The surface this nanobody covers is mostly helical, with a short stretch of strand alongside, and mixes charged side chains with small nonpolar patches. It belongs to an HK97 gp10 family phage protein from Eubacteriales.

Target sequence: MAKMSVQGLDEYALRLSNLSKNTGQIVRQAVYEGAGVVADSIKSGLRQIPVDNGRGTEDRKLHGITNRQKADLIDAFGLAPIENRDDYIQTKAGFSGYGKTKSKKYPNGLPNALLMRSVESGTSFRQKTPVVRKAVNRSRKAAVQAMGDKIDELCKEDMK

Starting nanobody: QVQLVESGGGLVQAGGSLRLSCAASRSSIRNYSMGWYRQAPGKQRELVADILRYGIIYYADSVKGRFTIARDNAKNTAYLQMNSLKPEDTAVYYCNAREGFHERDDLWGQGTQVTVSS

This is the structural model for those sequences.
């Protein structure tokens, strides 16, 4: 019998034992579907980061990022491969690579993950804009619903 | 792939209202995130509102409380209700559809002009 750690699946536990060969794949696909909902929410949030093409200082903090930086963040955002960890299956969302804007301090470009952290948490030169945290909070219920819908869909197909 | 056609634009006095429609064809919008963008002369195109496939909604700060985005999957249509219009809302409004997380194939309508006179 496969052990499932996804919330809202207790009522299906015995039925999924009859489908044991497919349980891991069903849960994996459901987790990815739910993560996709959260990722969509994050991407929409990225599009709404204010544009500030100016120069940040402690006396004039940036309210946002440049147009190029926003495009770079949107392109860099992605979901990691599914991981199986003890009693749960997960994926992570993150920002890869380097932005295309180069500087003396960052001759290969600023890492996109570092830029996003500075937007999310703020710095002495950039005002805090917690885009990712807000997007995750807004999408939590929808992600759970999407996972449940996917499990139901796949269980019906497998029972044919 | 889905095709998008906007309608409902026009000339309106400040304080008035307009309702934009984005009718989709050839495919259902059920699995699409739908958005409205606008572009004023000499400015870059900006996101006005998004409605994702599970009903998660985002608004630009400049339109919060005045604009309402909605979708009707049965009618294959997205809507933008614009109330308390201001001259700065004058722009060409574009409907956008994005399939899934990857959004590789952004789909755009031709746009509809909204003009708000003072």
């Amino acid at each position: 019998m496969a052990k499932m750690s996804v919330q809202g699946l207790d009522e299906y536990a015995l039925r999924l034992s009859n489908l044991s060969k497919n349980t891991g794949q069903i849960v994996r696909q459901a987790v990815y579907e739910g993560a996709g909902v959260v990722a969509d929410s994050i991407k929409s949030g990225l599009r709404q980061i204010p544009v500030d093409n100016g120069r940040g200082t402690e006396d004039r903090k940036l309210h946002g990022i440049t147009n190029r930086q926003k495009a770079d963040l949107i392109d860099a955002f992605g979901l990691a491969p599914i991981e199986n960890r003890d009693d749960y299956i997960q994926t992570k969302a993150g920002f890869s690579g380097y932005g295309k804007t180069k500087s003396k301090k960052y001759p290969n470009g600023l890492p996109n993950a570092l830029l996003m952290r500075s937007v999310e948490s703020g710095t002495s030169f950039r005002q805090k804009t917690p885009v990712v945290r807000k997007a995750v909070n807004r999408s939590r219920k929808a992600a759970v619903q999407a996972m449940g819908d996917k499990i139901d869909e796949l269980c019906k197909e497998d029972m044919k | 792939q889905v095709q998008l056609v906007e309608s409902g634009g026009g000339l309106v006095q400040a304080g008035g209202s307009l309702r934009l429609s984005c009718a989709a064809s050839r495919s259902s919008i059920r699995n699409y995130s739908m958005g409205w963008y606008r572009q004023a002369p000499g400015k870059q195109r900006e996101l006005v509102a998004d409605i994702l496939r599970y009903g998660i909604i985002y608004y630009a700060d400049s339109v919060k409380g005045r604009f309402t985005i909605a979708r009707d999957n049965a009618k294959n249509t997205a809507y933008l209700q614009m109330n308390s219009l201001k001259p700065e809302d004058t722009a060409v409004y574009y409907c956008n559809a994005r399939e899934g997380f990857h959004e590789r194939d952004d789909l755009w309508g031709q746009g509809t002009q909204v003009t708000v006179s003072s």

Numbering runs sequentially along each chain, without an antibody scheme. Every structure and outcome here is computed from a model of the interface, not measured. Each variant mutates the working design, the best nanobody so far.

## Y58R + H102Q

In the binder, Y58 of CDR2 hydrogen-bonds to target S41 and rests against S44, Q48 and R138, while H102 of CDR3 has no steady partner. Is Y58R + H102Q one to keep, cut or shrug at?

Cut: predicted binding is far worse, and no reliable complex emerges. Arginine might repel target R138, but the mutations are not separated.

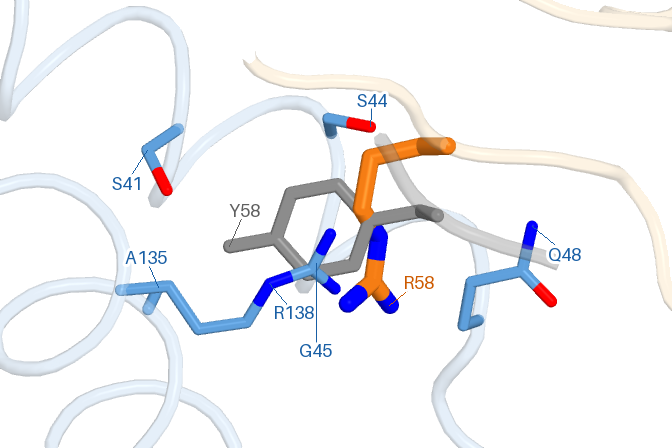
Y58R near target S41, Q48 and R138, with the old side chain gray, the new one orange and target residues blue. The close-ups each come from a single predicted structure, whose polar contacts are dashed; the text counts only contacts that most of the models share.

## S33H + Y54H

Binder S33 in CDR1 grazes target D40, and Y54 in CDR2 covers target V37, A142, Q145 and A146. Should S33H + Y54H be avoided?

Yes, modelled binding drops sharply, leaving the nanobody's placement uncertain. Histidine may crowd position 33 or cover the largely nonpolar patch poorly.

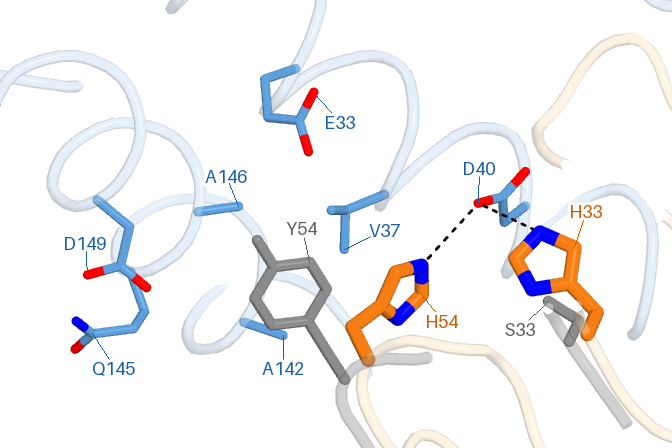
S33H + Y54H near target V37, D40, A142 and A146.

## E103D

Binder E103 in CDR3 forms salt bridges with target K43 and R47. How would you characterise E103D?

Neutral: predicted binding is about the same. The shorter aspartate loses both bridges, while binder Q44 settles against target N67. The bridges seem to contribute little.

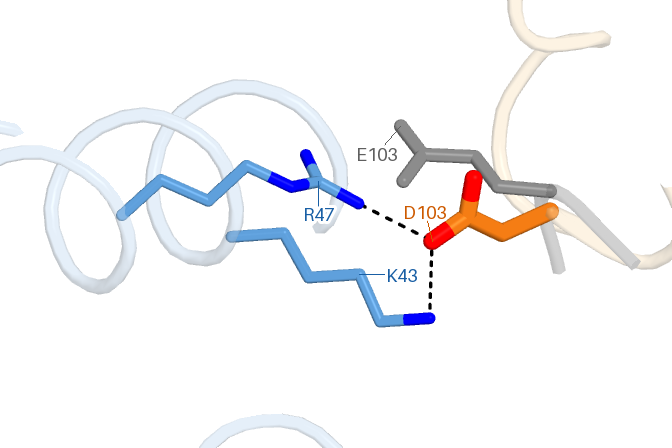
E103D beside target K43 and R47.

## D50Q + Y58Q

Binder D50 in CDR2 hydrogen-bonds to target S44, as binder Y58 does to target S41. What is your call on D50Q + Y58Q?

Cut: computed binding is much worse, with no dependable bound arrangement. A longer side chain at 50 may spoil that hydrogen bond, though either glutamine could be responsible.

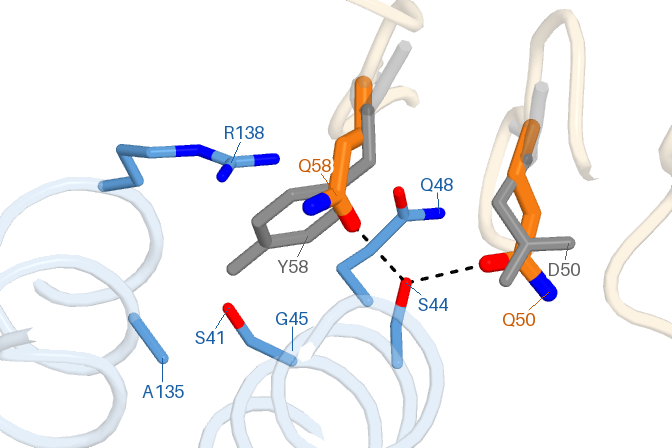
D50Q + Y58Q near target S41, S44 and Q48.

## Y58E + G100D

Binder Y58 spans target S41, S44, Q48 and R138, and G100 in CDR3 brushes target D40. Is Y58E + G100D best avoided?

Yes, predicted binding drops. E58 touches only target Q48, forming a hydrogen bond, and binder E103 loses its salt bridges. D100 still skims target D40, so charge repulsion may add to the lost packing.

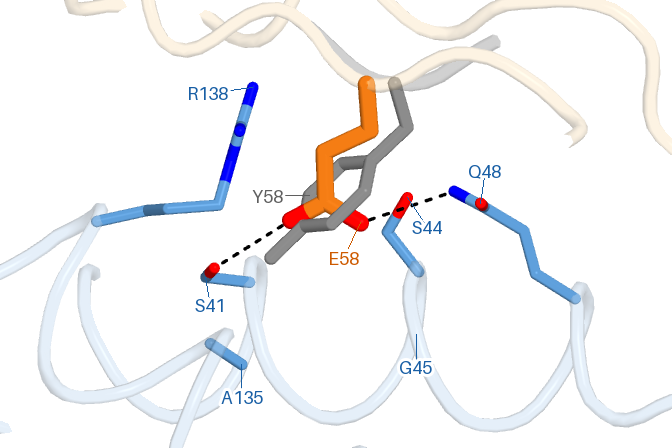
Y58E near target S41, Q48 and R138.

## H102G

Binder H102 makes no lasting target contact. What effect does H102G have?

Essentially none on modelled binding. Glycine also lacks a partner. Binder S33 and Y54 gain hydrogen bonds to target D40 and D149 respectively, perhaps offsetting the loss of binder E103's bridges and F101's backbone bond to target D40.

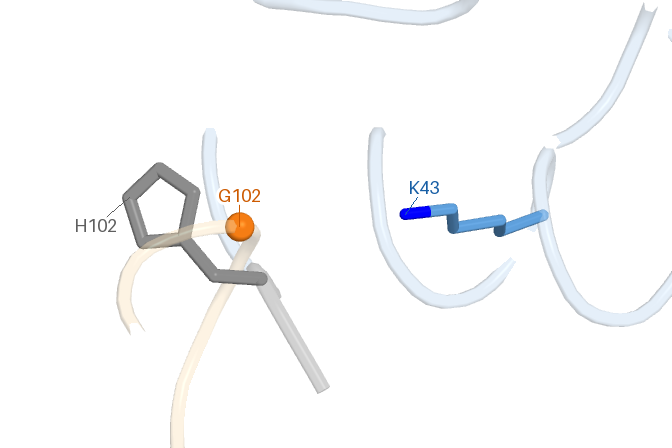
H102G near target K43.

## R53K

Binder R53 in CDR2 forms salt bridges with target E33 and D40. For R53K, is it keep, cut or indifferent?

Indifferent: predicted binding is flat. Lysine bridges only to target E33, and binder E103 loses its bridges. New contacts, binder F101 with target G36 and binder H102 with target Y32, may compensate.

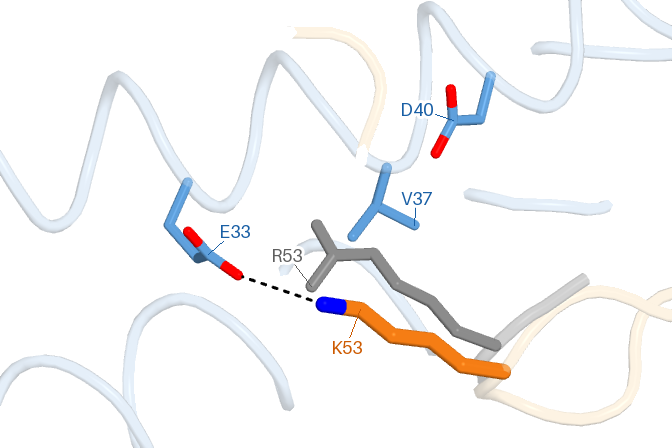
R53K beside target E33, V37 and D40.

## I56W

Binder I56 in CDR2 lies against target S139. Should I56W be avoided?

Yes, expected binding falls steeply, and no convincing complex forms. Tryptophan is probably too bulky to fit against this helix.

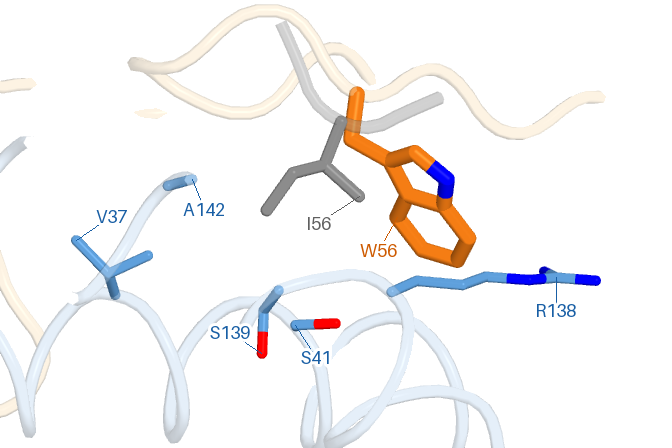
I56W near target R138, S139 and A142.

## Y54R + R98A

Binder Y54 covers the patch around target V37, while R98 in CDR3 touches the like-charged target R47. How does Y54R + R98A affect binding?

Unfavourably: predicted binding suffers. R54 bridges to target D149 but retains only A146 of the patch. A98 loses contact, and binder E103's bridges go. Lost packing may outweigh any relief from repulsion.

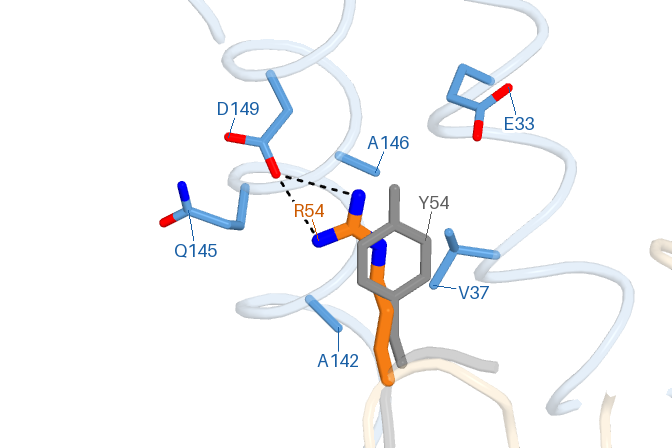
Y54R near target V37, A146 and D149.

## Y58V

Binder Y58 hydrogen-bonds to both the side chain and backbone of target S41, and leans on S44, Q48 and R138. Would you keep Y58V, cut it or be indifferent?

Keep: predicted binding improves, and Y58V enters the working design. Valine gives up the hydrogen bonds but still meets target Q48 and R138, and binder I56 now reaches R138 too. A compact nonpolar side chain may let CDR2 sit more snugly.

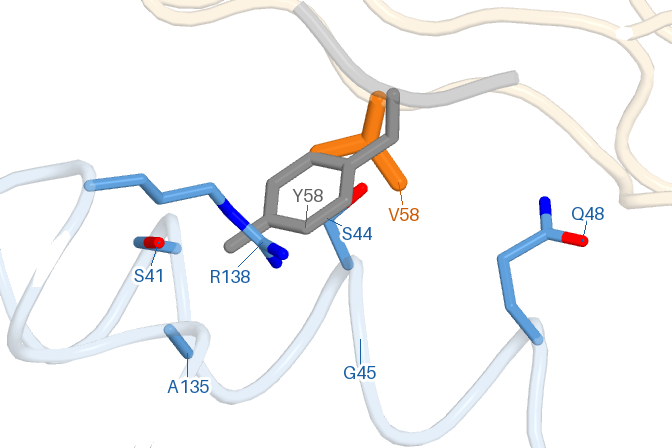
Y58V near target S41, Q48 and R138.

## R53S + I56Y

Binder R53 pairs with target E33 and D40, and binder I56 now nestles against target R138, S139 and A142. Is R53S + I56Y one to avoid?

Yes, computed binding is far poorer, with no trustworthy placement. Serine cannot form salt bridges and tyrosine may crowd the helix, so either could explain it.

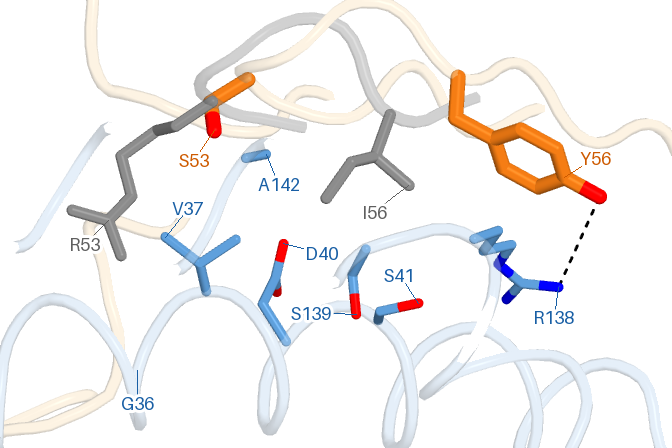
R53S + I56Y near target D40, R138, S139 and A142.

## M34I + F101Y

Binder M34 in CDR1 has no steady target contact, while F101 in CDR3 lies over target A39, F77, G78 and L79. How would you characterise M34I + F101Y?

Favourable: modelled binding improves, and both mutations join the working design. Y101 keeps that packing except at target F77, hydrogen-bonds to the backbone of target L79, and bonds through its own backbone to target D40 and K43. Binder L52 also gains target S44. The added hydroxyl is a plausible cause, though I34, still out of contact, could help indirectly.

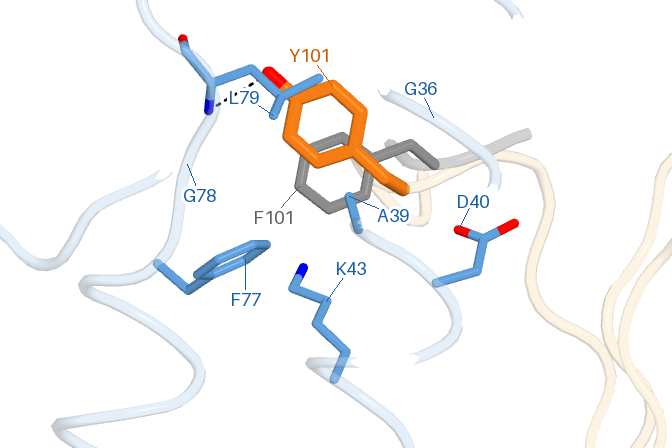
F101Y near target A39, D40, K43 and L79.

## Y54W + V58L

Binder Y54 covers its patch and now hydrogen-bonds to target D149, while binder V58 meets target Q48 and R138. What is your call on Y54W + V58L?

Cut: predicted binding worsens greatly. W54 retains only target V37 and A146, and L58 trades target Q48 for S44. Binder D50 loses its packing with S44, and binder R53 its bridge to target D40. The larger side chains may displace CDR2.

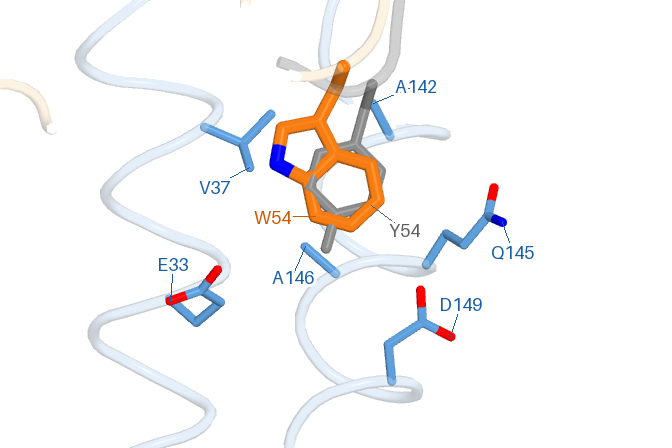
Y54W near target V37, A146 and D149.

## Y54M

Binder Y54 touches target V37, A142, Q145 and A146 and bonds to D149. Should Y54M be avoided?

Yes, expected binding drops. Methionine holds only V37 and A146, and binder D50 and L52 stop packing against target S44. Tyrosine's flat ring and hydroxyl apparently offer more than nonpolar bulk alone.

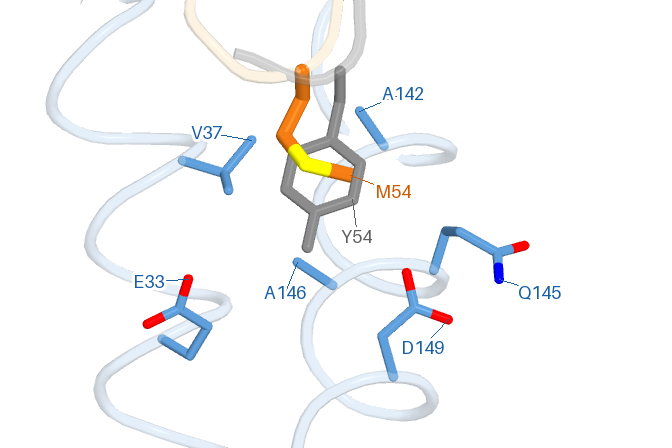
Y54M near target V37, A142, Q145, A146 and D149.

## E99G + G100S

In the binder's CDR3, E99 has no stable partner and G100 skims target D40. What does E99G + G100S do to binding?

Predicted binding is essentially unaltered, as are the contacts at both positions. Binder H102 gains target Y32 and G36, possibly balancing the loss of binder Y101's bond to target K43 and binder E103's bridge to target R47.

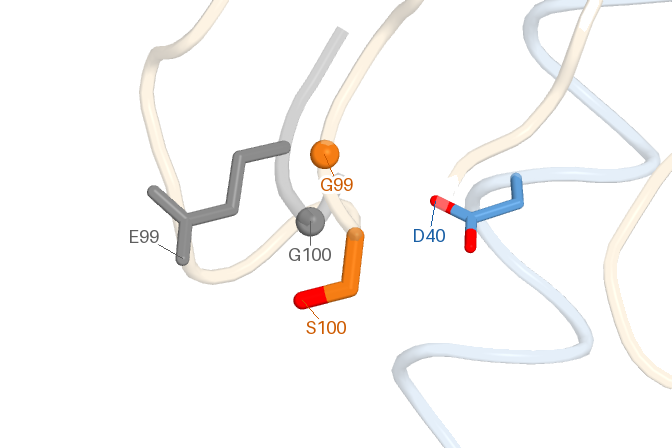
E99G + G100S near target D40.

## D105E

Binder D105 in CDR3 has no persistent target contact. For D105E, is it keep, cut or indifferent?

Indifferent: computed binding is flat. Glutamate finds no partner either, which probably explains why its extra length does not matter.

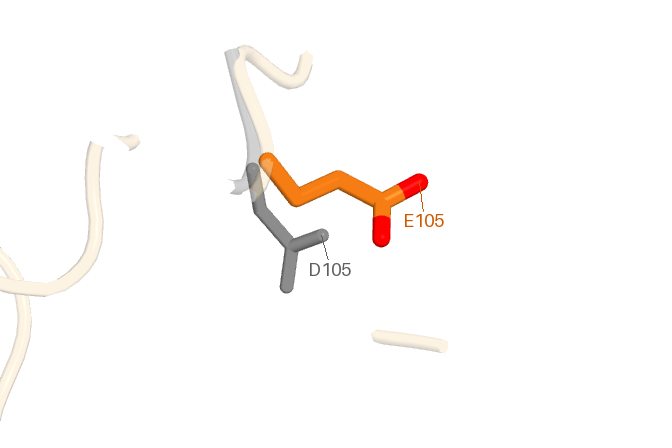
D105E, with no target residue close enough to draw.

## What this target wants

The best design carries M34I + Y58V + F101Y. It is predicted to bind far better than the start, with moderate confidence in the modelled interface.

Final nanobody: QVQLVESGGGLVQAGGSLRLSCAASRSSIRNYSIGWYRQAPGKQRELVADILRYGIIVYADSVKGRFTIARDNAKNTAYLQMNSLKPEDTAVYYCNAREGYHERDDLWGQGTQVTVSS

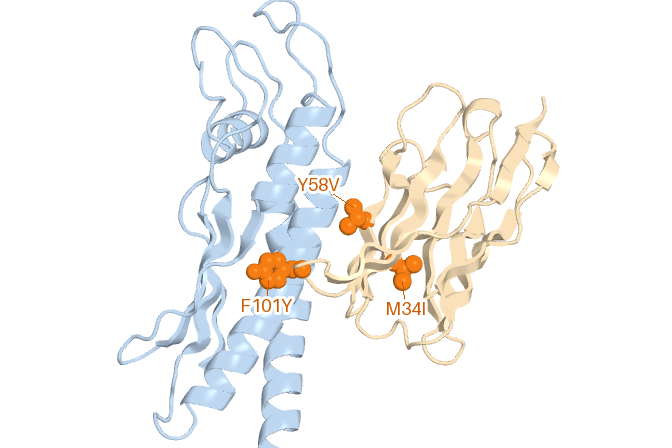
The final complex, with the target pale blue, the binder pale orange and the side chains changed by M34I + Y58V + F101Y as orange spheres.

The predictions favour an interface carried by CDR2 and binder position 101. Tyrosine at 54 covers the patch around target V37 and A146 while reaching D149. Compact, branched side chains at 56 and 58 suit the surface around target R138. A positive charge at 53, arginine or lysine, pairs with target E33, and binder D50 and L52 hold target S44. At 101, the favoured tyrosine, tested only together with M34I, lies against the target strand and bonds to its backbone.

Binder positions 102, 103 and 105 tolerate the single mutations tried, and E103's salt bridges appear dispensable. The predictions argue against tryptophan at 56 and methionine at 54. Less directly, because they come from paired mutations, they also discourage other replacements of Y54, tyrosine at 56, and charged, polar or longer substitutes for valine at 58.